The target was a DUF4325 domain-containing protein from Bacteroidota, possibly a single domain of it: MEIKYKINIAKDFSPYPAGRYRTEGKTSGEVFLYDHLMAKLTAAIYENVLLEVDLTGMNGYPSSFISGSFGKFSYELGKLIGKKEASNLLLKHISFVCSDSNAKIKAFQDEINNPITKK

The starting binder was a nanobody, numbered sequentially along its chain: QVQLVESGGGMVQPGGSLRLSCAASGFTISKDFMSWVRRAPGKGPEWVSSILGKGETKLYADSVKGRFTISRDNAKNTLYLQMNSLKPEDTALYYCAKINLKGGKIKRDWGQGTQVTVSS

Here is the predicted structure of the unmutated complex.
Amino acid sequence: MEIKYKINIAKDFSPYPAGRYRTEGKTSGEVFLYDHLMAKLTAAIYENVLLEVDLTGMNGYPSSFISGSFGKFSYELGKLIGKKEASNLLLKHISFVCSDSNAKIKAFQDEINNPITKK
Amino acid sequence: QVQLVESGGGMVQPGGSLRLSCAASGFTISKDFMSWVRRAPGKGPEWVSSILGKGETKLYADSVKGRFTISRDNAKNTLYLQMNSLKPEDTALYYCAKINLKGGKIKRDWGQGTQVTVSS
């Protein structure tokens, strides 16, 4: 499967993302989801290609940010097509890469697989 | 603008077959995330199957795997659900749905539904 779309969170959004909800700040998970992630991941799914998400350069990756972005997408889609099917579909079309830490990729993948169910 | 019209429902005996159709207008189903959803009496909506994308990825709920087949005819802009080996538990109002992933919302647009009744 071809990589056609790319995001580097540190460069394209923030090296210090924080918070879950849009009302918590400009670097929150919901801001990233709706203003950066959704269009590219949706295009990747529809075109049957990969979105590369580069985690290099992030100085923090709090659970609230991951939950409000990747987790929220997985959770909301799971309400429409089933939890397992939603997580599998998203992970099929995302390639996480990180050159400066091996722990970041797991944190993001884990949240997609088991999103927090907060509103 | 988006319209979805389901047809092909009816009454069948257990073990029987039906083919549901969904005529779509206002968008191109070949480029969209299309689903079948059902609502049994007194219950909320239950996702049944989806077809999406250029590669024709097909997804099925565990309760219908091996019995139901989702397909589309791009020339007719029509979605289908072939239902085989029907059971009384499949009795429901069946909706064709478009899952909307654009515009900052993840939601479902659907039609009026077509009734499937499996009576024993």

The site was helical and largely hydrophobic. Binder F33, in CDR1, lay against target Y46, L77, I81 and L89, while CDR2 met Y46 and L89. CDR3 covered target M38, T42, Y46, F73, E76 and L80. In the framework, W47 rested on target L80, I81 and E85, and D62 formed a salt bridge with target K84. All structures, and every verdict on whether a swap helped binding, were computed rather than measured.

## Mutant 1

The binder swaps were G to D at position 53, K to V at 54 and R to T at 108. In CDR2, G53 had grazed target Y46 and K54 had shared a backbone hydrogen bond with it; in CDR3, R108 had leaned on target L80. The mutant ranked lower than the start. No new residue held a steady contact, and the binder shifted, separating its F33 from target Y46, L77 and I81, a plausible cause of the drop.

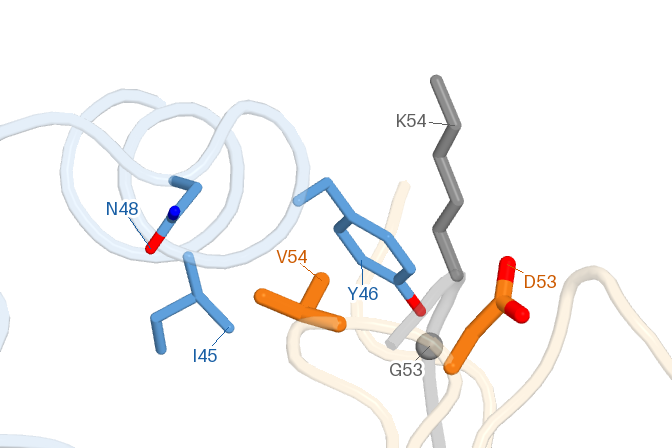
Swaps K to V at 54 and G to D at 53 (old side chains gray, new orange) near target I45, Y46 and N48 (blue), with the old binder overlaid on the new pose. Each close-up shows one of several predicted models, with close polar atoms joined by dashes; the text counts only contacts that most of the models share.

## Mutant 2

K to I at position 31 accompanied L to Q at 101 and R to Y at 108. K31 had brushed target Y46, L101 had covered T42 and Y46, and R108 had met L80. The modelled interface deteriorated. In a shifted pose, Q101 hydrogen-bonded to target E85 and Y108 reached I45 and Y46, apparently poor compensation for binder F33 leaving I81 and L89.

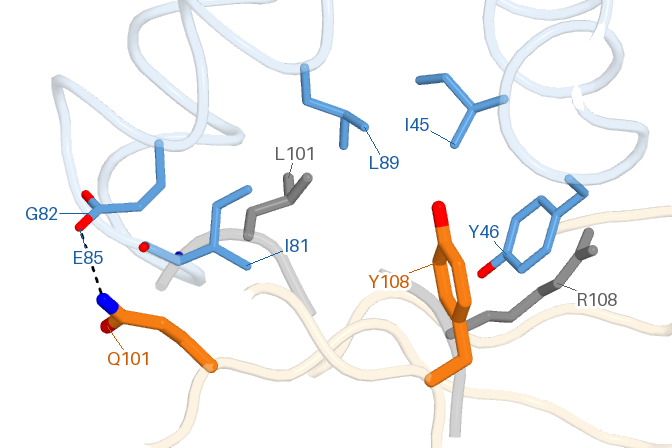
L to Q at 101 and R to Y at 108 near target Y46 and E85, with the old binder overlaid on the new pose.

## Mutant 3

G to Y at position 53 and K to M at 107 replaced residues that skimmed target Y46 and L80, respectively. Predicted binding diminished sharply. No reliable pose emerged, leaving the cause uncertain.

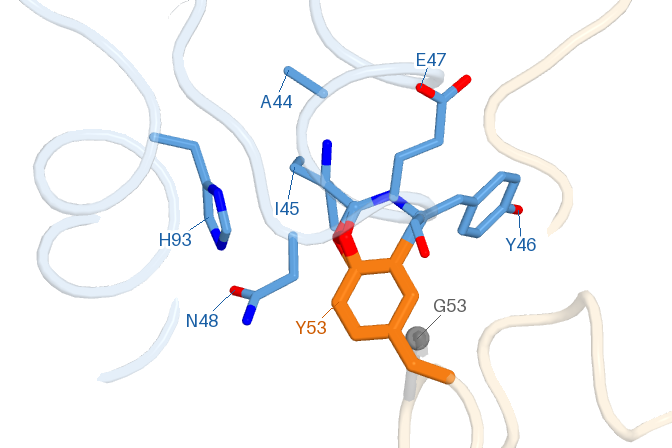
G to Y at 53 near target I45, Y46 and E47.

## Mutant 4

This mutant combined S to V at position 50, K to W at 54 and K to I at 107. S50 and K107 had lightly touched target I81 and L80, and K54 had bonded to the Y46 backbone. It ranked far lower. The binder could not be placed confidently, so contacts offered no explanation.

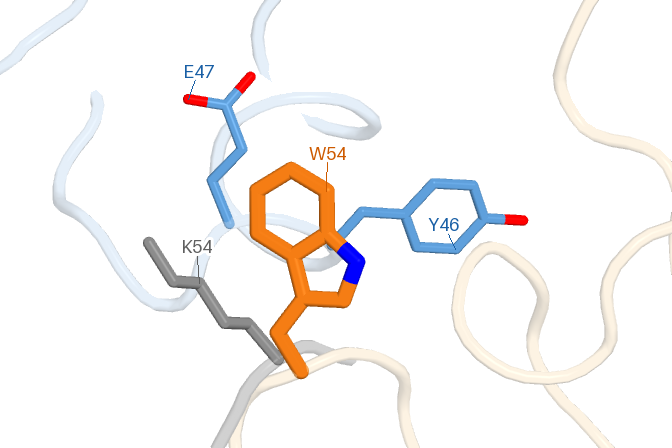
K to W at 54 near target Y46 and E47, overlaid on the earlier pose.

## Mutant 5

CDR3 received L to M at position 101 and K to Y at 107. L101 had rested on target T42 and Y46, while K107 had grazed L80. The modelled interface improved, making this the running best. M101 kept both partners, added target F73 and L77, and hydrogen-bonded through its backbone to T42; Y107 remained marginal. Methionine's longer, flexible chain probably reached further into the hydrophobic patch, although neither swap was tested alone.

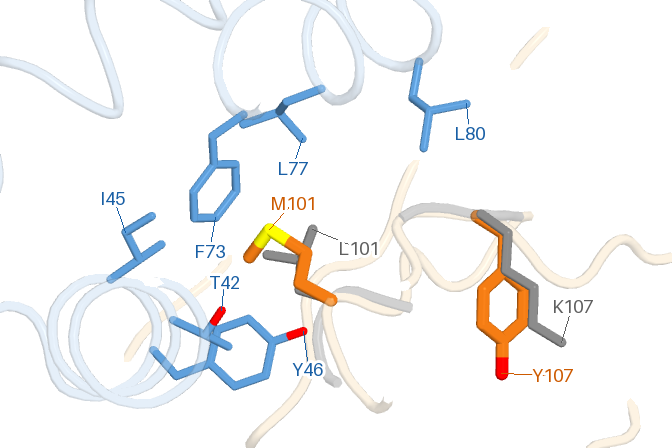
L to M at 101 and K to Y at 107 near target T42, Y46, F73, L77 and L80.

## Mutant 6

G to L at position 53 altered a residue in faint contact with target I45 and Y46. The swap was predicted to be harmful. L53 settled against target Y46 and binder T57 gained a hydrogen bond to target K92, so the contacts did not explain the decline. The loop may accommodate bulk poorly here.

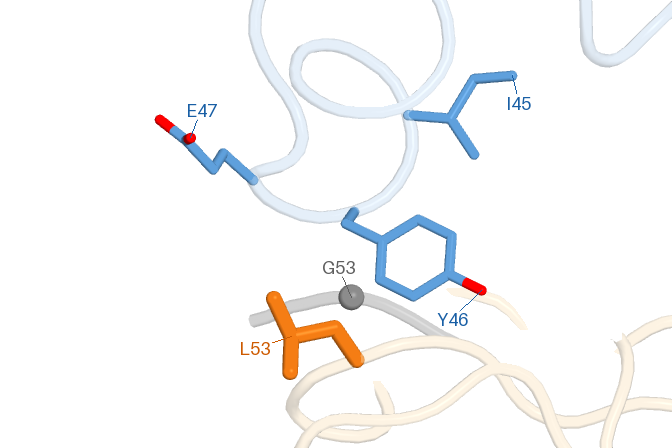
G to L at 53 near target I45, Y46 and E47.

## Mutant 7

The swaps were F to P at position 33, G to V at 104 and I to L at 106. F33 had engaged target Y46, L77, I81 and L89; G104 had skimmed Y34 and M38; I106 had covered M38, F73 and E76. The mutant ranked much lower and had no dependable pose. Losing the aromatic ring was one plausible cause.

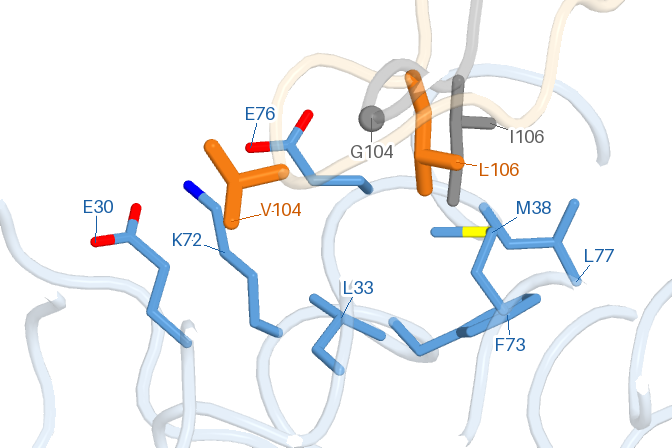
I to L at 106 and G to V at 104 near target M38, F73 and E76.

## Mutant 8

K to D at position 102 reversed a CDR3 charge just touching target M38. It was predicted to be harmless but was not retained. D102 made no lasting contact, consistent with a peripheral position.

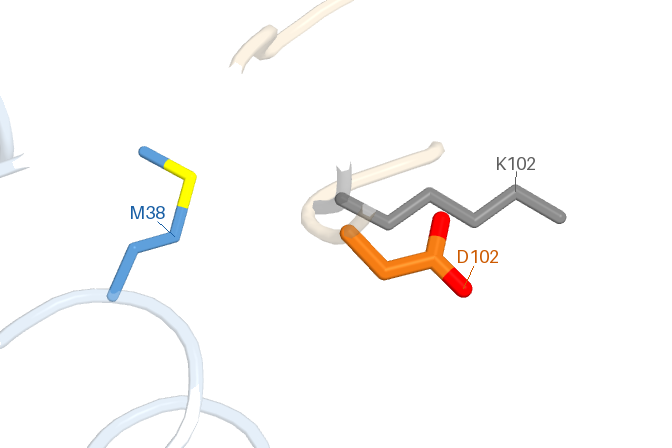
K to D at 102 beside target M38.

## Mutant 9

K to G at position 105 trimmed a CDR3 residue that brushed target Y34 and M38. The swap was predicted to boost binding and entered the running best. G105 merely grazed target Y34, so no new contact explained the gain; glycine may have eased the loop's turn.

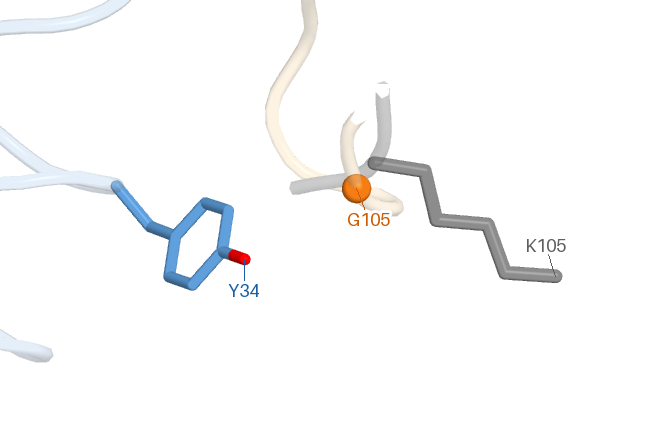
K to G at 105 beside target Y34.

## Mutant 10

L to I at position 52 joined two reversions, M to L at 101 and G to K at 105. L52 had by now only skimmed target I45 and L89, M101 had spanned T42, Y46, F73 and L77, and G105 had grazed Y34. The mutant ranked about level, and the running best stood. L101 fell short of target L77, but I52 pressed against I45, Y46 and L89, perhaps offsetting the reversions.

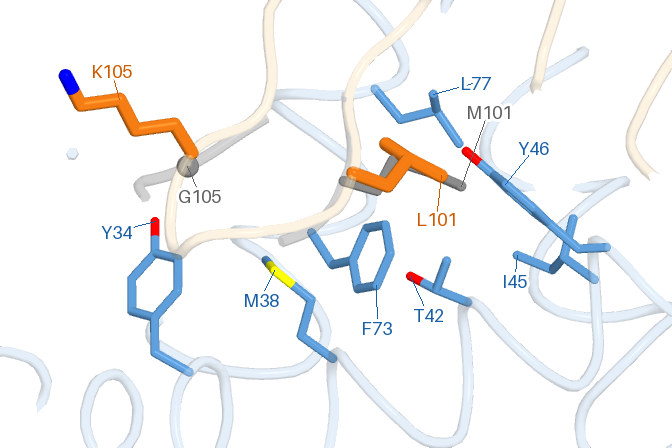
M to L at 101 and G to K at 105 near target Y34, T42, F73 and L77.

## Mutant 11

D to W at position 32 was paired with I to M at 106. D32 had brushed target Y46, and I106 had covered M38, F73, E76 and L77. The modelled interface deteriorated severely. M106 kept those partners, but binder M101 lost target Y46, L77 and its hydrogen bond to T42, suggesting indirect damage.

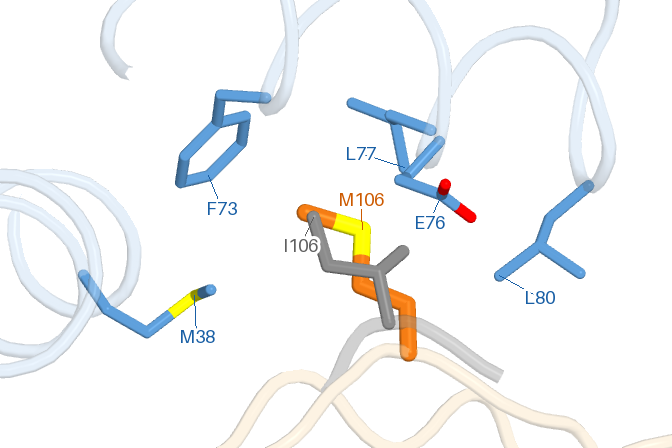
I to M at 106 near target M38, F73, E76 and L77.

## Mutant 12

K to D at position 102 recurred, now alongside binder G105, where the lysine lightly touched target Y34 and M38. Predicted binding held steady, and the swap was not kept. Aspartate made the same faint contacts, which probably contributed little.

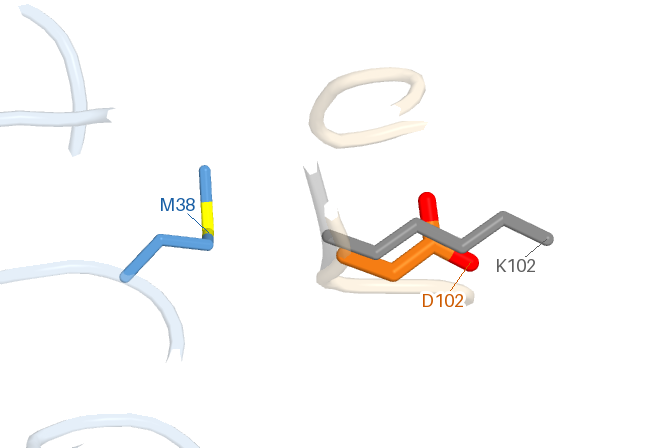
K to D at 102 near target M38.

## Mutant 13

CDR3 took G to Q at position 103, G to D at 105 and I to L at 106. Both glycines had grazed target Y34, G103 also M38, and I106 had engaged M38, F73, E76 and L77. The combination was predicted to be very harmful. Q103 bonded to the target Y34 backbone, but L106 retained only E76, and binder M101 lost its bond to target T42. Reduced hydrophobic packing likely outweighed the new bond.

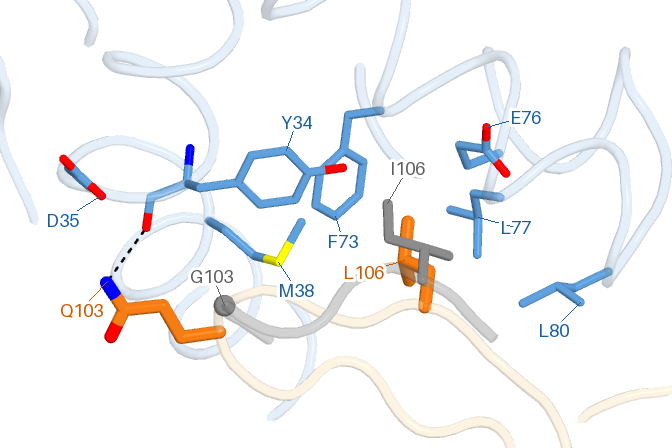
I to L at 106 and G to Q at 103 near target Y34, M38 and E76.

## Mutant 14

G to A at position 53 added a methyl group where glycine skimmed target Y46. The ranking scarcely moved, and glycine stayed. Binder K54 lost its backbone bond to target Y46, while binder E56 gained a hydrogen bond to target N48. Alanine was presumably small enough to fit.

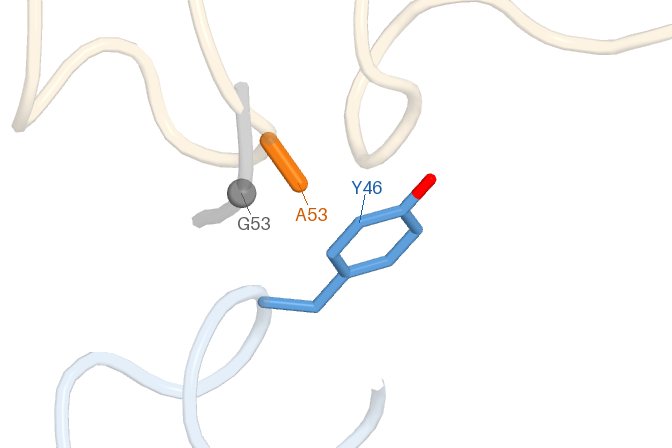
G to A at 53 beside target Y46.

## Mutant 15

The swaps were K to G at position 31, D to Q at 32 and K to D at 102. Both CDR1 residues had brushed target Y46, and K102 had grazed Y34 and M38. The mutant ranked higher and became the running best. Its contacts were unchanged and gave no reason. Since D102 alone had been neutral, the benefit probably involved the CDR1 swaps.

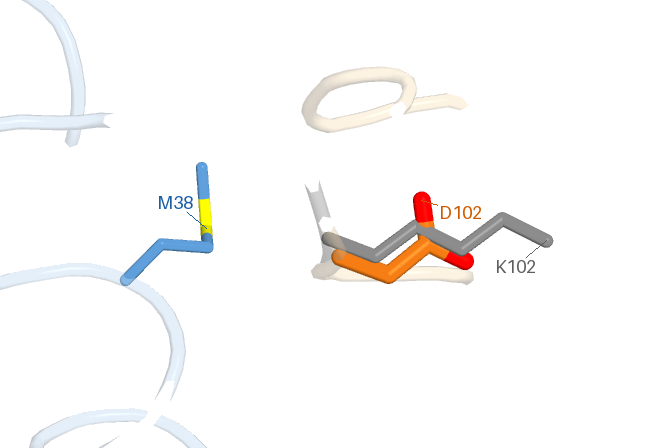
K to D at 102 next to target M38.

## Mutant 16

R to M at position 108 replaced a residue that leaned on target L80 and hydrogen-bonded to its backbone. The swap was predicted to be neutral and was not adopted. M108 preserved only the packing, suggesting that the bond was dispensable.

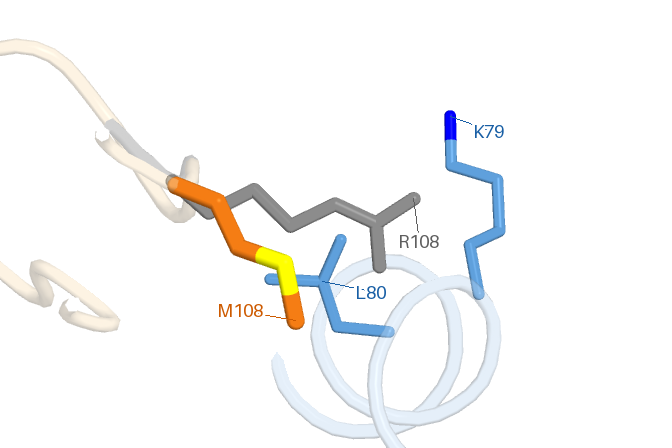
R to M at 108 near target K79 and L80.

## Mutant 17

L to V at position 52 shortened a side chain in light contact with target I45 and L89. Predicted binding was essentially unchanged, so leucine remained. V52 touched the same residues just as lightly, which may explain the tolerance, and binder T57 gained a hydrogen bond to target K92.

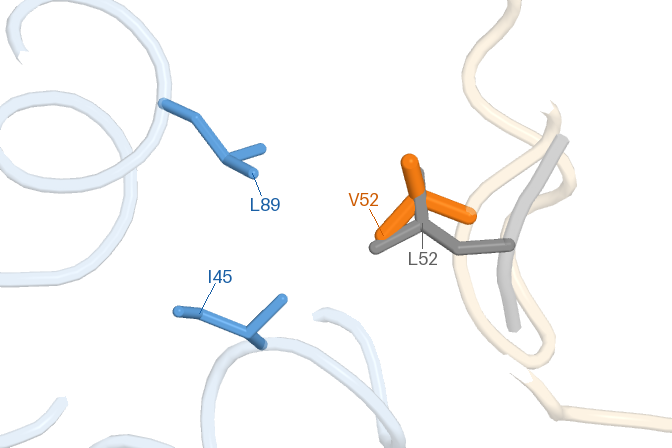
L to V at 52 near target I45 and L89.

## Mutant 18

I to N at position 106 put a polar residue where isoleucine had covered target M38, F73, E76 and L77. The mutant ranked about the same and was not carried forward. N106 found no stable partner and the binder adopted a different pose, so the tie did not show that asparagine suited the original patch.

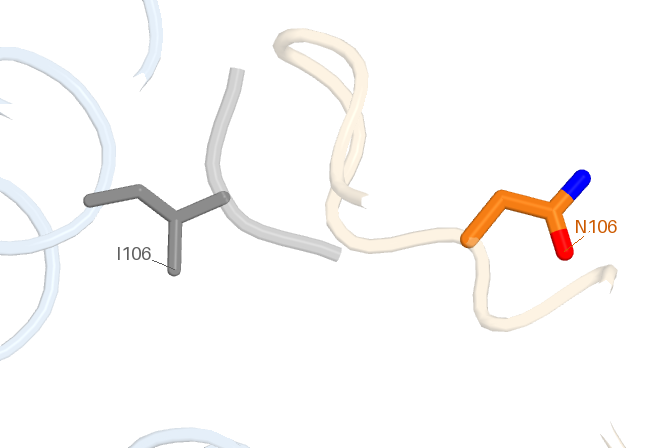
I to N at 106, with the old binder overlaid on the new pose.

## Overall best design

Mutant 15 was the overall best: QVQLVESGGGMVQPGGSLRLSCAASGFTISGQFMSWVRRAPGKGPEWVSSILGKGETKLYADSVKGRFTISRDNAKNTLYLQMNSLKPEDTALYYCAKINMDGGGIYRDWGQGTQVTVSS

It ranked far higher than the start, with a confidently predicted interface, and carried the new residues G31, Q32, M101, D102, G105 and Y107.

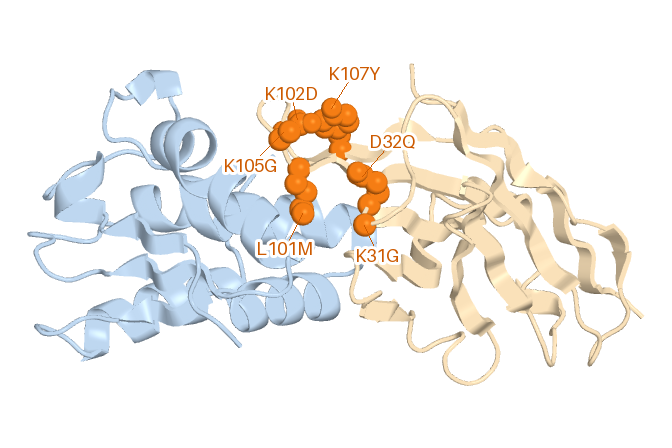
The final complex, with the target pale blue, the binder pale orange and side chains differing from the start as orange spheres.

## What the predictions favored

The predictions favored hydrophobic coverage of the target's helices. Binder aromatics F33 and W47 together covered target Y46, L77, L80, I81 and L89, while binder I99 and R108 met L80 and binder D62 paired with K84. Position 101 suited a flexible hydrophobic chain, with methionine reaching target F73 and L77. Isoleucine at 106 covered target M38, F73, E76 and L77 in this pose, and methionine could replace arginine at 108.

At the binder's edges, the predictions favored glycine or alanine at 53 and glycine at 105, and tolerated either charge at 102. They disfavored larger residues at 53 and combinations that pulled F33 or M101 away from their contacts, even when new hydrogen bonds formed elsewhere.